Client: The target is a Knr4/Smi1-like domain-containing protein from Pseudomonadota.

Target sequence: MTLDDIELIQKRTNIQLPPCYVDIVTNYPVELLETDAQDFGLLDDADEIIEENNTVRKEGYFGEKWPEHYFIIGQNGCGDYYVTNLNSTEFSVGFADHESMSCNLYAEGLSEFIEKYTSEQE

Starting minibinder: HRSPGQRRRRARRARVEIAWTERLIAELIALLAATAGQPDAPETQQRQRQLPWSQRKLARLRAQ

A model of the two together, with the target as the first chain:
């Protein structure tokens, strides 16, 4: 993803993105390149990021209100989302599960998220 | 701008999501039919809220 893509996301979602997230997606992890992670684990398409975030923020998530401070960074293709808390200084990653309708801690930061996600795909 | 590889991945992702969303909608309809005698149950009310959201998502995915 490019810095122009970052500007587009911020403009279309009206969200200021965390610098550490911007750094990761503009220098996309090599271990995730050419893998399904680009579609599911860590999204790298600006239009998809905008659409997923705007949908839940405008229309809710499976009929429930979506917290404004959750930002979708990934998804599993089965209705669940990896999210970061925009109010968190640690940029922990939660997993929003549509079956339980809960969001549980998945990783304590973006580096751990990438490591954990990668190991689960092996 | 998206690379050709990114466009192909978007299309594949949309097809995966469409198929899964269709299965979820069918399951929600079946569960609601099976619990029609329990309209006040929290699970029934949750499924009643999930269905229209899922139907709207499917329509958006198909329009892409």
């Amino acid at each position: 993803m490019t810095l122009d893509d970052i500007e587009l996301i911020q403009k279309r979602t009206n969200i200021q993105l965390p610098p550490c997230y911007v750094d990761i997606v503009t220098n996309y992890p090599v271990e995730l390149l050419e893998t399904d992670a680009q579609d599911f684990g860590l999204l790298d398409d600006a239009d998809e990021i905008i659409e997923e975030n705007n949908t839940v923020r405008k229309e809710g998530y499976f009929g429930e209100k979506w917290p404004e401070h959750y930002f979708i960074i990934g998804q599993n293709g089965c209705g669940d989302y990896y999210v970061t808390n925009l109010n968190s200084t640690e940029f922990s990653v939660g997993f929003a599960d549509h079956e339980s309708m809960s969001c549980n801690l998945y990783a304590e930061g973006l580096s751990e998220f990438i490591e954990k996600y990668t190991s689960e795909q092996e | 701008h998206r690379s050709p590889g990114q466009r192909r991945r978007r299309a594949r992702r949309a097809r995966v999501e469409i198929a899964w969303t269709e299965r979820l909608i069918a399951e929600l309809i079946a569960l609601l039919a099976a619990t029609a005698g329990q309209p006040d149950a929290p699970e029934t009310q949750q499924r009643q809220r999930q269905l229209p959201w899922s139907q709207r998502k499917l329509a958006r995915l198909r329009a892409q």

Consultant: Every structure and every effect on binding here is computed, so each is a plausible prediction rather than a measurement.

Client: The first step is R to N at position 56, in the binder's second helix, where the arginine forms a salt bridge with target E59. Is the predicted effect beneficial, detrimental, or neutral?

Consultant: Neutral. N56 only grazes target E59, while binder R60 gains contact with target T55. The bridge seems dispensable in this setting. The starting design remains the parent, meaning the best design so far, on which the next step builds.

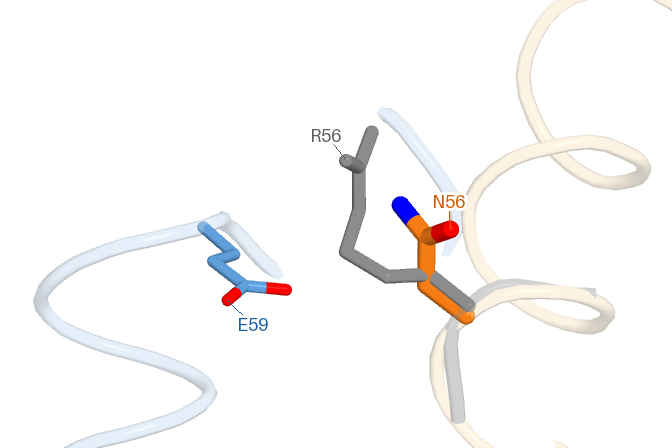
R to N at position 56 beside target E59, with the old side chain gray, the new one orange and target residues blue. Dashes in these pictures mark polar contacts in a single prediction; a bond that most other predictions lack is treated as absent in the text.

Client: Next come H to N at position 1, Q to V at position 50 and Q to N at position 64. Binder H1 has no lasting contact, Q50 in the second helix rests on target F62, and terminal Q64 brushes target E51. What net effect on binding is predicted?

Consultant: A net loss, so the parent stays. V50 still meets target F62, and neither asparagine holds a contact. Binder R60 picks up target T55, but binder K57 loses its salt bridge to target E52. That loss may matter, though no single replacement can be blamed.

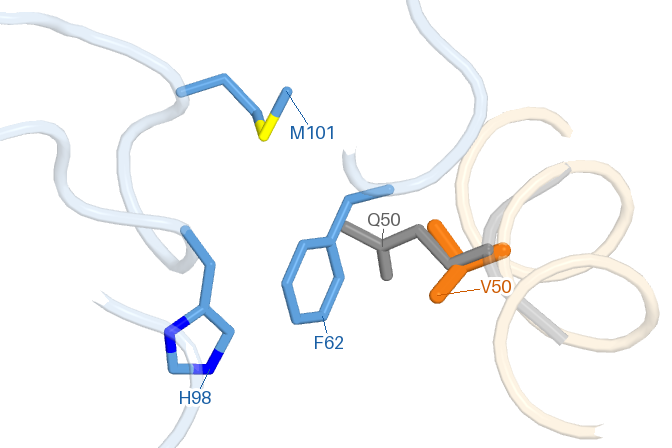
Q to V at position 50, with target F62, H98 and M101.

Client: In the binder's first helix, W20 lies against target F62, C78, G79 and H98. Is modelled binding tighter or looser after W to F at position 20?

Consultant: Tighter, and this becomes the parent. F20 keeps only target C78 and H98, so the contacts alone don't explain the gain. Perhaps the smaller ring fits this patch more comfortably.

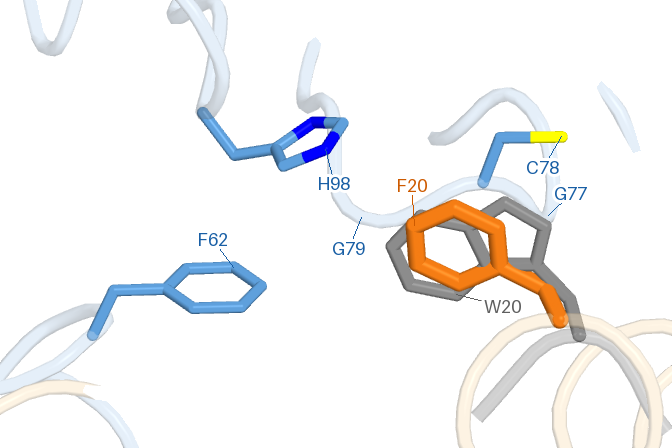
W to F at position 20, with target F62, C78, G79 and H98.

Client: Binder P52, in the second helix, has no regular partner on the target. Which label do the predictions give P to A at position 52: beneficial, detrimental, or neutral?

Consultant: Neutral, so the proline stays. A52 doesn't engage the target either. Alanine usually suits a helix better than proline, but no advantage shows here.

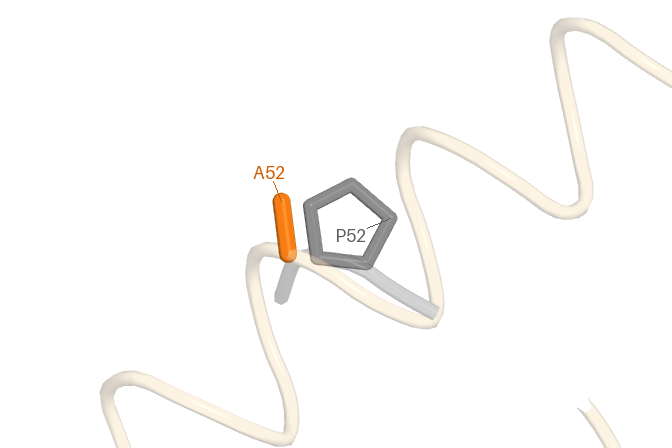
P to A at position 52, with no target residue near enough to draw.

Client: Now take R to Y at position 9, V to A at position 16 and W to V at position 53. In the first helix, R9 touches target Q38 and D39 and pairs with D44, while V16 meets target F40 and G77. In the second, W53 covers target E59 through F62 and hydrogen-bonds to the G60 backbone. What is the expected net effect?

Consultant: A large net loss in predicted binding, and the parent is kept. The variant has no reliable placement, so new contacts can't be read. Shrinking two hydrophobic side chains and removing a charge could all contribute.

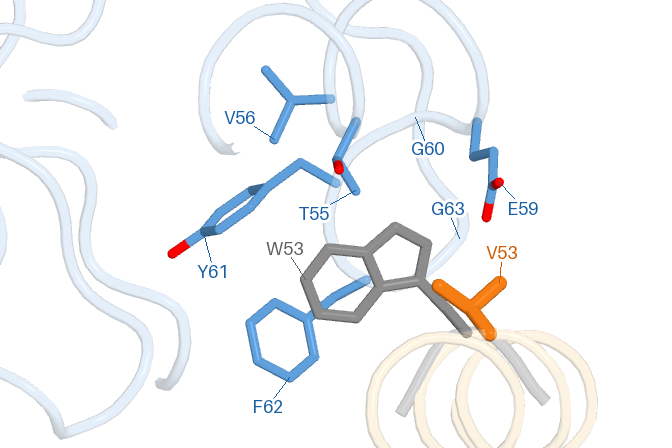
W to V at position 53, overlaid on the parent's pose, with target E59, G60, Y61 and F62.

Client: Consider R to V at position 13, V to M at position 16 and W to D at position 53. Binder R13, in the first helix, lies along target D39, F40 and E48, bridging to D39, D45 and E48. Binder V16 and W53 sit as just described. Should we expect tighter or looser binding?

Consultant: Far looser in the prediction, with no trustworthy bound arrangement, so nothing carries forward. Plausibly the acidic surface misses the arginine and repels the aspartate, but the replacements can't be separated.

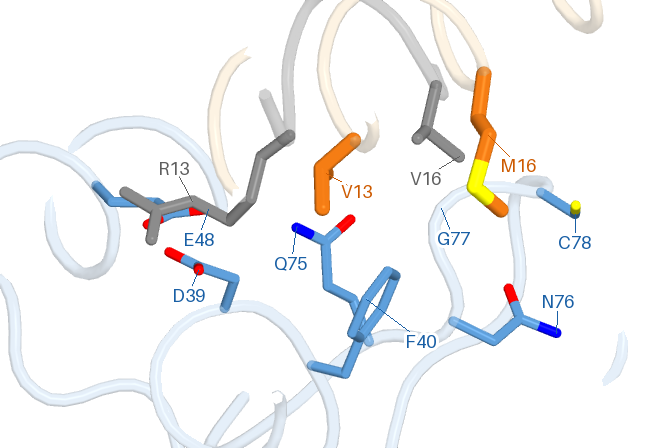
R to V at position 13 and V to M at position 16, with target D39, F40, E48 and G77.

Client: This step combines R to H at position 13, R to D at position 49 and R to H at position 56. Binder R13 holds its acidic cluster. In the second helix, R49 touches target G63 and pairs with E64, and binder R56 pairs with target E59. Beneficial, detrimental, or neutral?

Consultant: Strongly detrimental to predicted binding, so the parent stands. The binder's position becomes uncertain. Histidine is shorter than arginine and mostly uncharged, and aspartate reverses the charge, so together they probably erode attraction to the target's carboxylates.

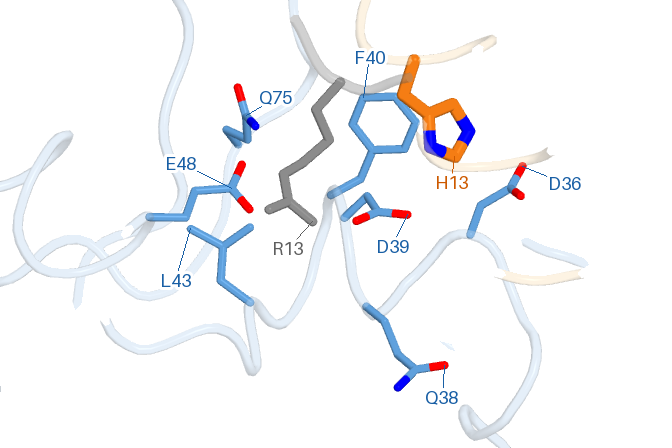
R to H at position 13, with target D39, F40, L43 and E48.

Client: The binder's terminal Q64 only skims target E48 and E51. What is the computed net effect of Q to S at position 64?

Consultant: Essentially none, and the parent is unchanged. S64 makes no lasting contact, suggesting this end contributes little. Binder R10 also loses its bridge to target E48 without evident cost.

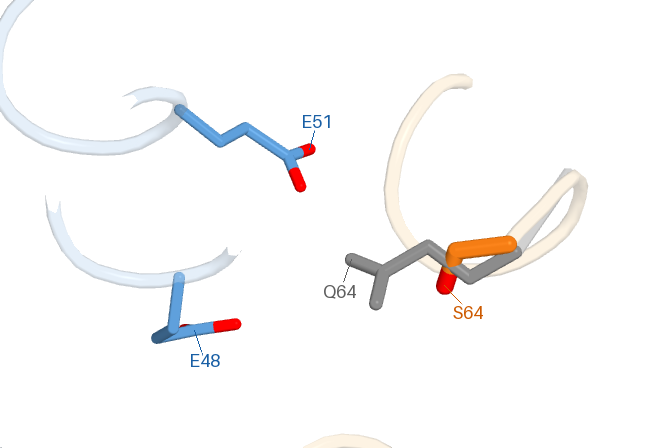
Q to S at position 64, with target E48 and E51.

Client: Binder V16 nestles against target F40 and G77. Is predicted binding tighter or looser after V to W at position 16?

Consultant: Looser, so valine stays. W16 touches target G77 and C78 but leaves F40. Binder R13 gains a hydrogen bond to the target's D39 backbone and loses its bridge to D45, while binder E17 no longer sits close to target E48. The bulky ring probably can't occupy valine's place and shifts its neighbours.

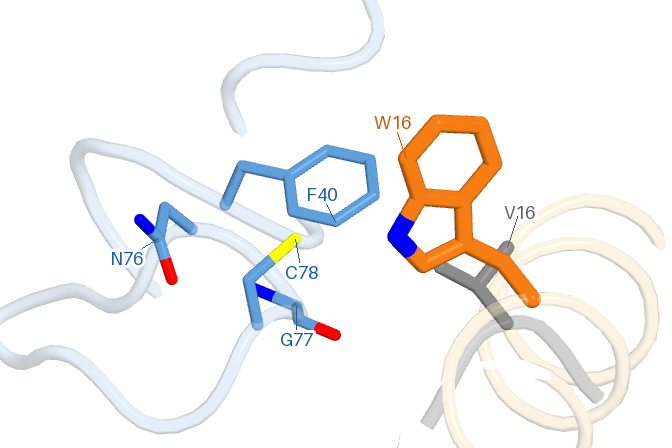
V to W at position 16, with target F40, G77 and C78.

Client: How would you label W to M at position 53 on its own? The tryptophan spans target E59 through F62 and donates a hydrogen bond to the G60 backbone.

Consultant: Severely detrimental to modelled binding, and it is dropped. No dependable pose emerges. Methionine is hydrophobic but lacks both the broad ring and its NH donor, which suggests that hydrophobicity alone is insufficient here.

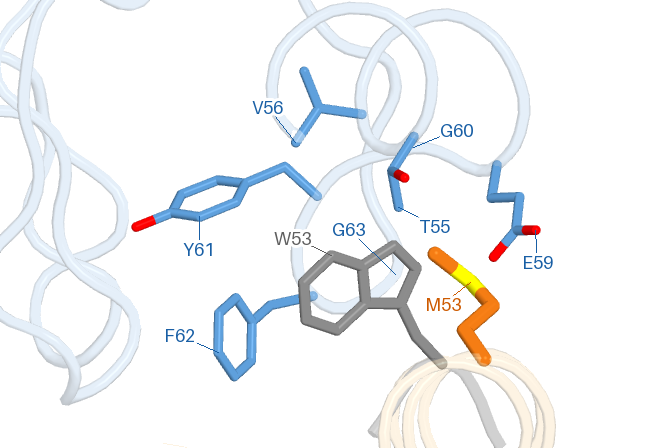
W to M at position 53, with target E59, G60, Y61 and F62.

Client: What net effect is predicted for R to T at position 56, where the parent has a salt bridge to target E59?

Consultant: A net loss, so arginine stays. T56 hardly reaches target E59. Asparagine gives up the same bridge harmlessly in the earlier parent, so that contact alone doesn't explain it. Threonine's branching may suit this helix position poorly, or the different parent may matter.

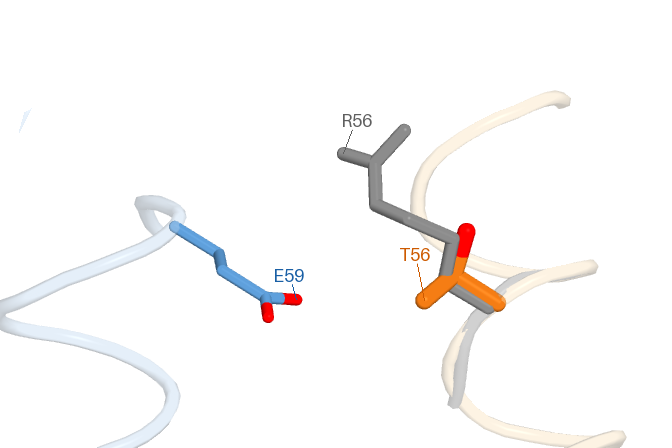
R to T at position 56, with target E59.

Client: Next are R to M at position 10, R to M at position 56 and R to V at position 60. Binder R10, in the first helix, pairs with target E48 and E51, while R56 and R60 in the second both pair with target E59. Tighter or looser?

Consultant: Looser, as modelled, and the parent remains. M10 rests on target D45, M56 on target T55 and E59, and V60 on target E51. Binder R2 also stops packing against target D47, and binder R13 loses its bridge to target D45. Nonpolar contact seems a poor substitute for charge pairing on this acidic surface.

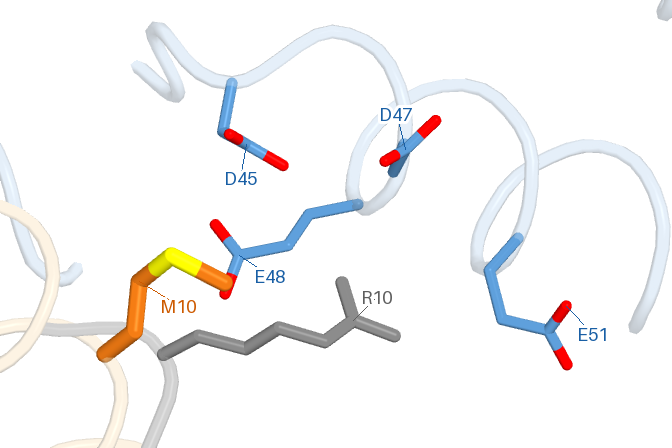
R to M at position 10, with target D45, D47, E48 and E51.

Client: Choose a label for R to I at position 10, R to N at position 13 and Q to Y at position 50. Between them, the arginines bridge to target D39, D45, E48 and E51, and the glutamine leans on target F62.

Consultant: Detrimental, with a large predicted loss, so none is kept. The variant can't be placed with confidence. Removing both arginines is a likely cause, though the tyrosine could also interfere.

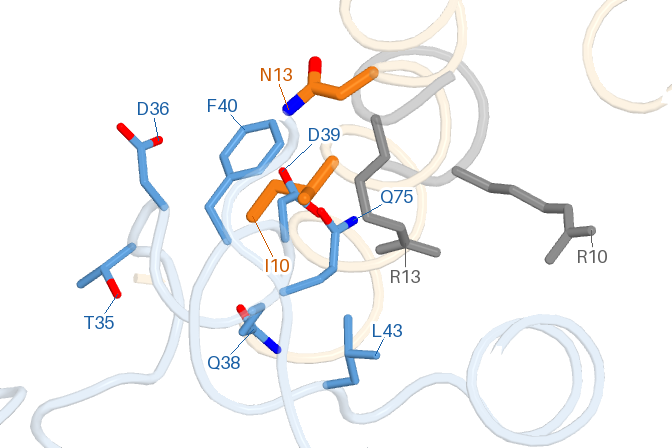
R to N at position 13 and R to I at position 10, overlaid on the parent's pose, with target Q38, D39, F40 and L43.

Client: What is the expected net effect of V to S at position 16, where valine contacts target F40 and G77?

Consultant: A large net loss, leaving the parent in place. S16 holds no stable contact. Binder R9 switches from target D44 to E34, and binder R10 and R13 lose bridges to target E51 and D45 respectively. With tryptophan also disfavored, this site appears to need a compact nonpolar side chain.

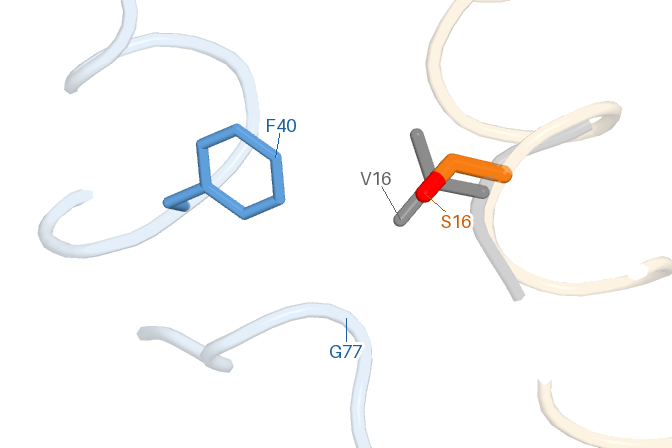
V to S at position 16, with target F40 and G77.

Client: Binder T21, in the first helix, makes no persistent contact with the target. Is computed binding tighter or looser after T to L at position 21?

Consultant: Tighter, giving a new parent. L21 doesn't engage the target either, while binder R9 gains a hydrogen bond to target Q38 and loses its bridge to D44. These contacts offer no clear explanation. Leucine may stabilize the helix or the binder's own packing.

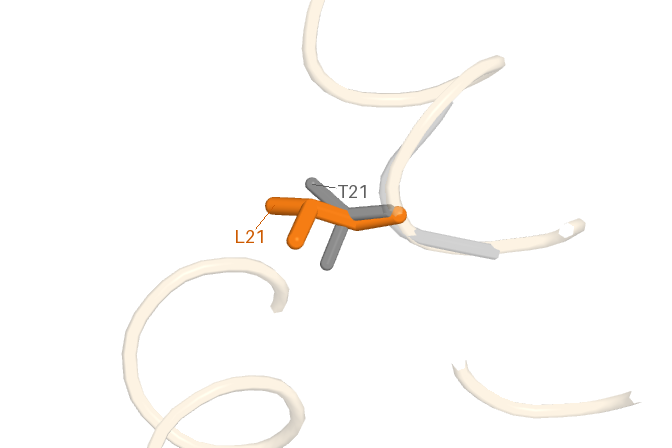
T to L at position 21, with no target residue near enough to draw.

Client: Now come E to Q at position 17, L to F at position 24 and S to L at position 54. In the first helix, E17 touches target G77 near the like-charged E48 and E52, and binder L24 meets target F62. In the second, S54 grazes that same ring. Beneficial, detrimental, or neutral?

Consultant: Beneficial to predicted binding, and all three join the parent. Q17 keeps target G77 without the charge conflict, F24 reaches target F62 and H98, and L54 settles against target F62. Binder R13, F20 and W53 add contacts with target L43, F62 and T55 respectively. Less repulsion and fuller hydrophobic packing may both help, but their shares are unknown.

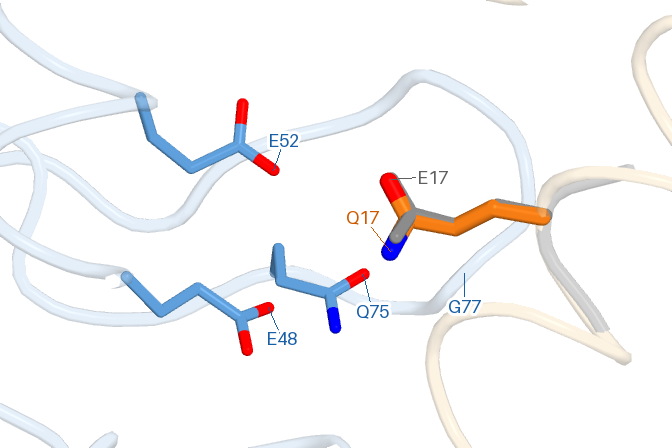
E to Q at position 17, with target E48, E52, Q75 and G77.

Client: Binder K57, in the second helix, forms a salt bridge with target E52. Is the prediction tighter or looser after K to R at position 57?

Consultant: Looser, so lysine stays. R57 keeps the bridge, and binder Q17 gains a hydrogen bond to target E52. However, binder R13 loses target F40 and L43, and binder W53 loses target T55. The larger charged group may nudge the helices out of their close fit.

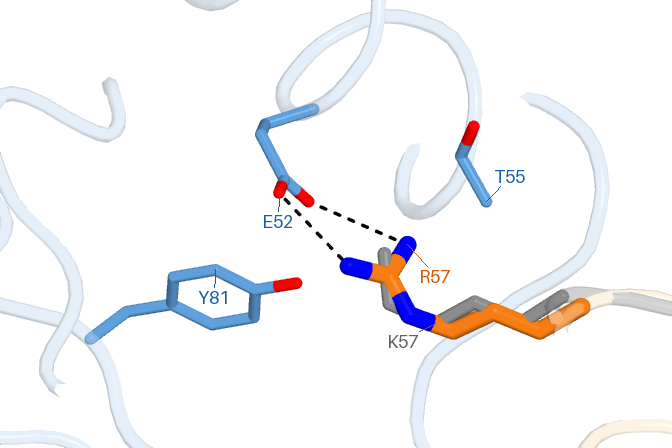
K to R at position 57, with target E52, T55 and Y81.

Client: Take F to W at position 20, W to Y at position 53 and Q to K at position 64. Binder F20 touches target F62, C78, G79 and H98. Binder W53 covers target T55 and E59 through F62, with its backbone hydrogen bond, and binder Q64 brushes target E51. What net effect is predicted?

Consultant: A net loss, so the parent holds. W20 keeps the same partners, and K64 pairs with target E51. Y53 retains target G60 through F62 but loses T55, E59 and the hydrogen bond. Binder R8 and K57 gain links to target E34 and Y81, while binder R2 and V16 shed contacts. Earlier single replacements cast suspicion on both positions 20 and 53, though this step isolates neither.

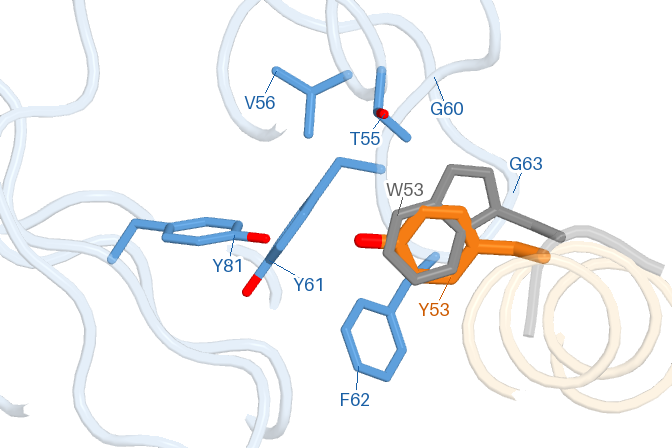
W to Y at position 53, with target T55, G60, Y61 and F62.

Client: Which design comes out best overall?

Consultant: The one carrying W to F at position 20, T to L at position 21, E to Q at position 17, L to F at position 24 and S to L at position 54. Its predicted binding is far better than the starting design's, and its interface is modelled with confidence.

Final sequence: HRSPGQRRRRARRARVQIAFLERFIAELIALLAATAGQPDAPETQQRQRQLPWLQRKLARLRAQ

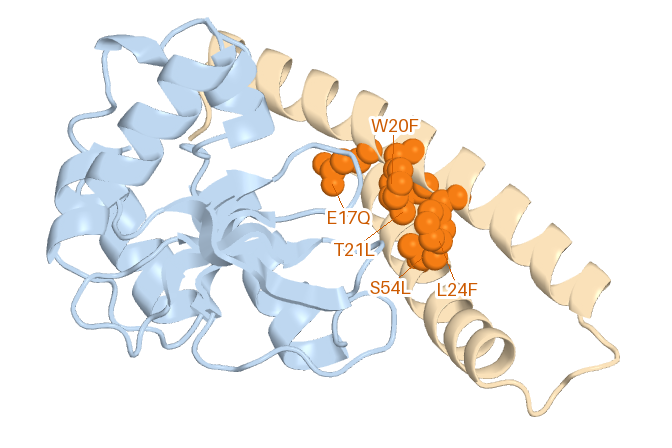
The whole final complex, with the target pale blue, the binder pale orange and side chains that differ from the start as orange spheres.

Client: So what does this target want from a binder?

Consultant: The predictions favor closely fitted hydrophobic contacts bordered by positive charge. The clearest binder preferences are tryptophan at 53, lying across the target's G60 to F62 loop, valine at 16 against target F40 and G77, and phenylalanine over tryptophan at 20. Leucine at 21 helps without direct contact. Binder F24 and L54 around target F62, with neutral Q17, are favored as a group.

Around these, binder R13 reaches target D39, D45 and E48. Every variant lacking it fares far worse, although always with other replacements present. Binder arginines at 2, 9, 10, 12, 49, 56 and 60 meet further acidic partners, and lysine is preferred to arginine at 57.

The predictions argue against giving up the tryptophan at 53, making 16 polar or very bulky, stripping several arginines at once, and probably placing acidic side chains beside the target's own.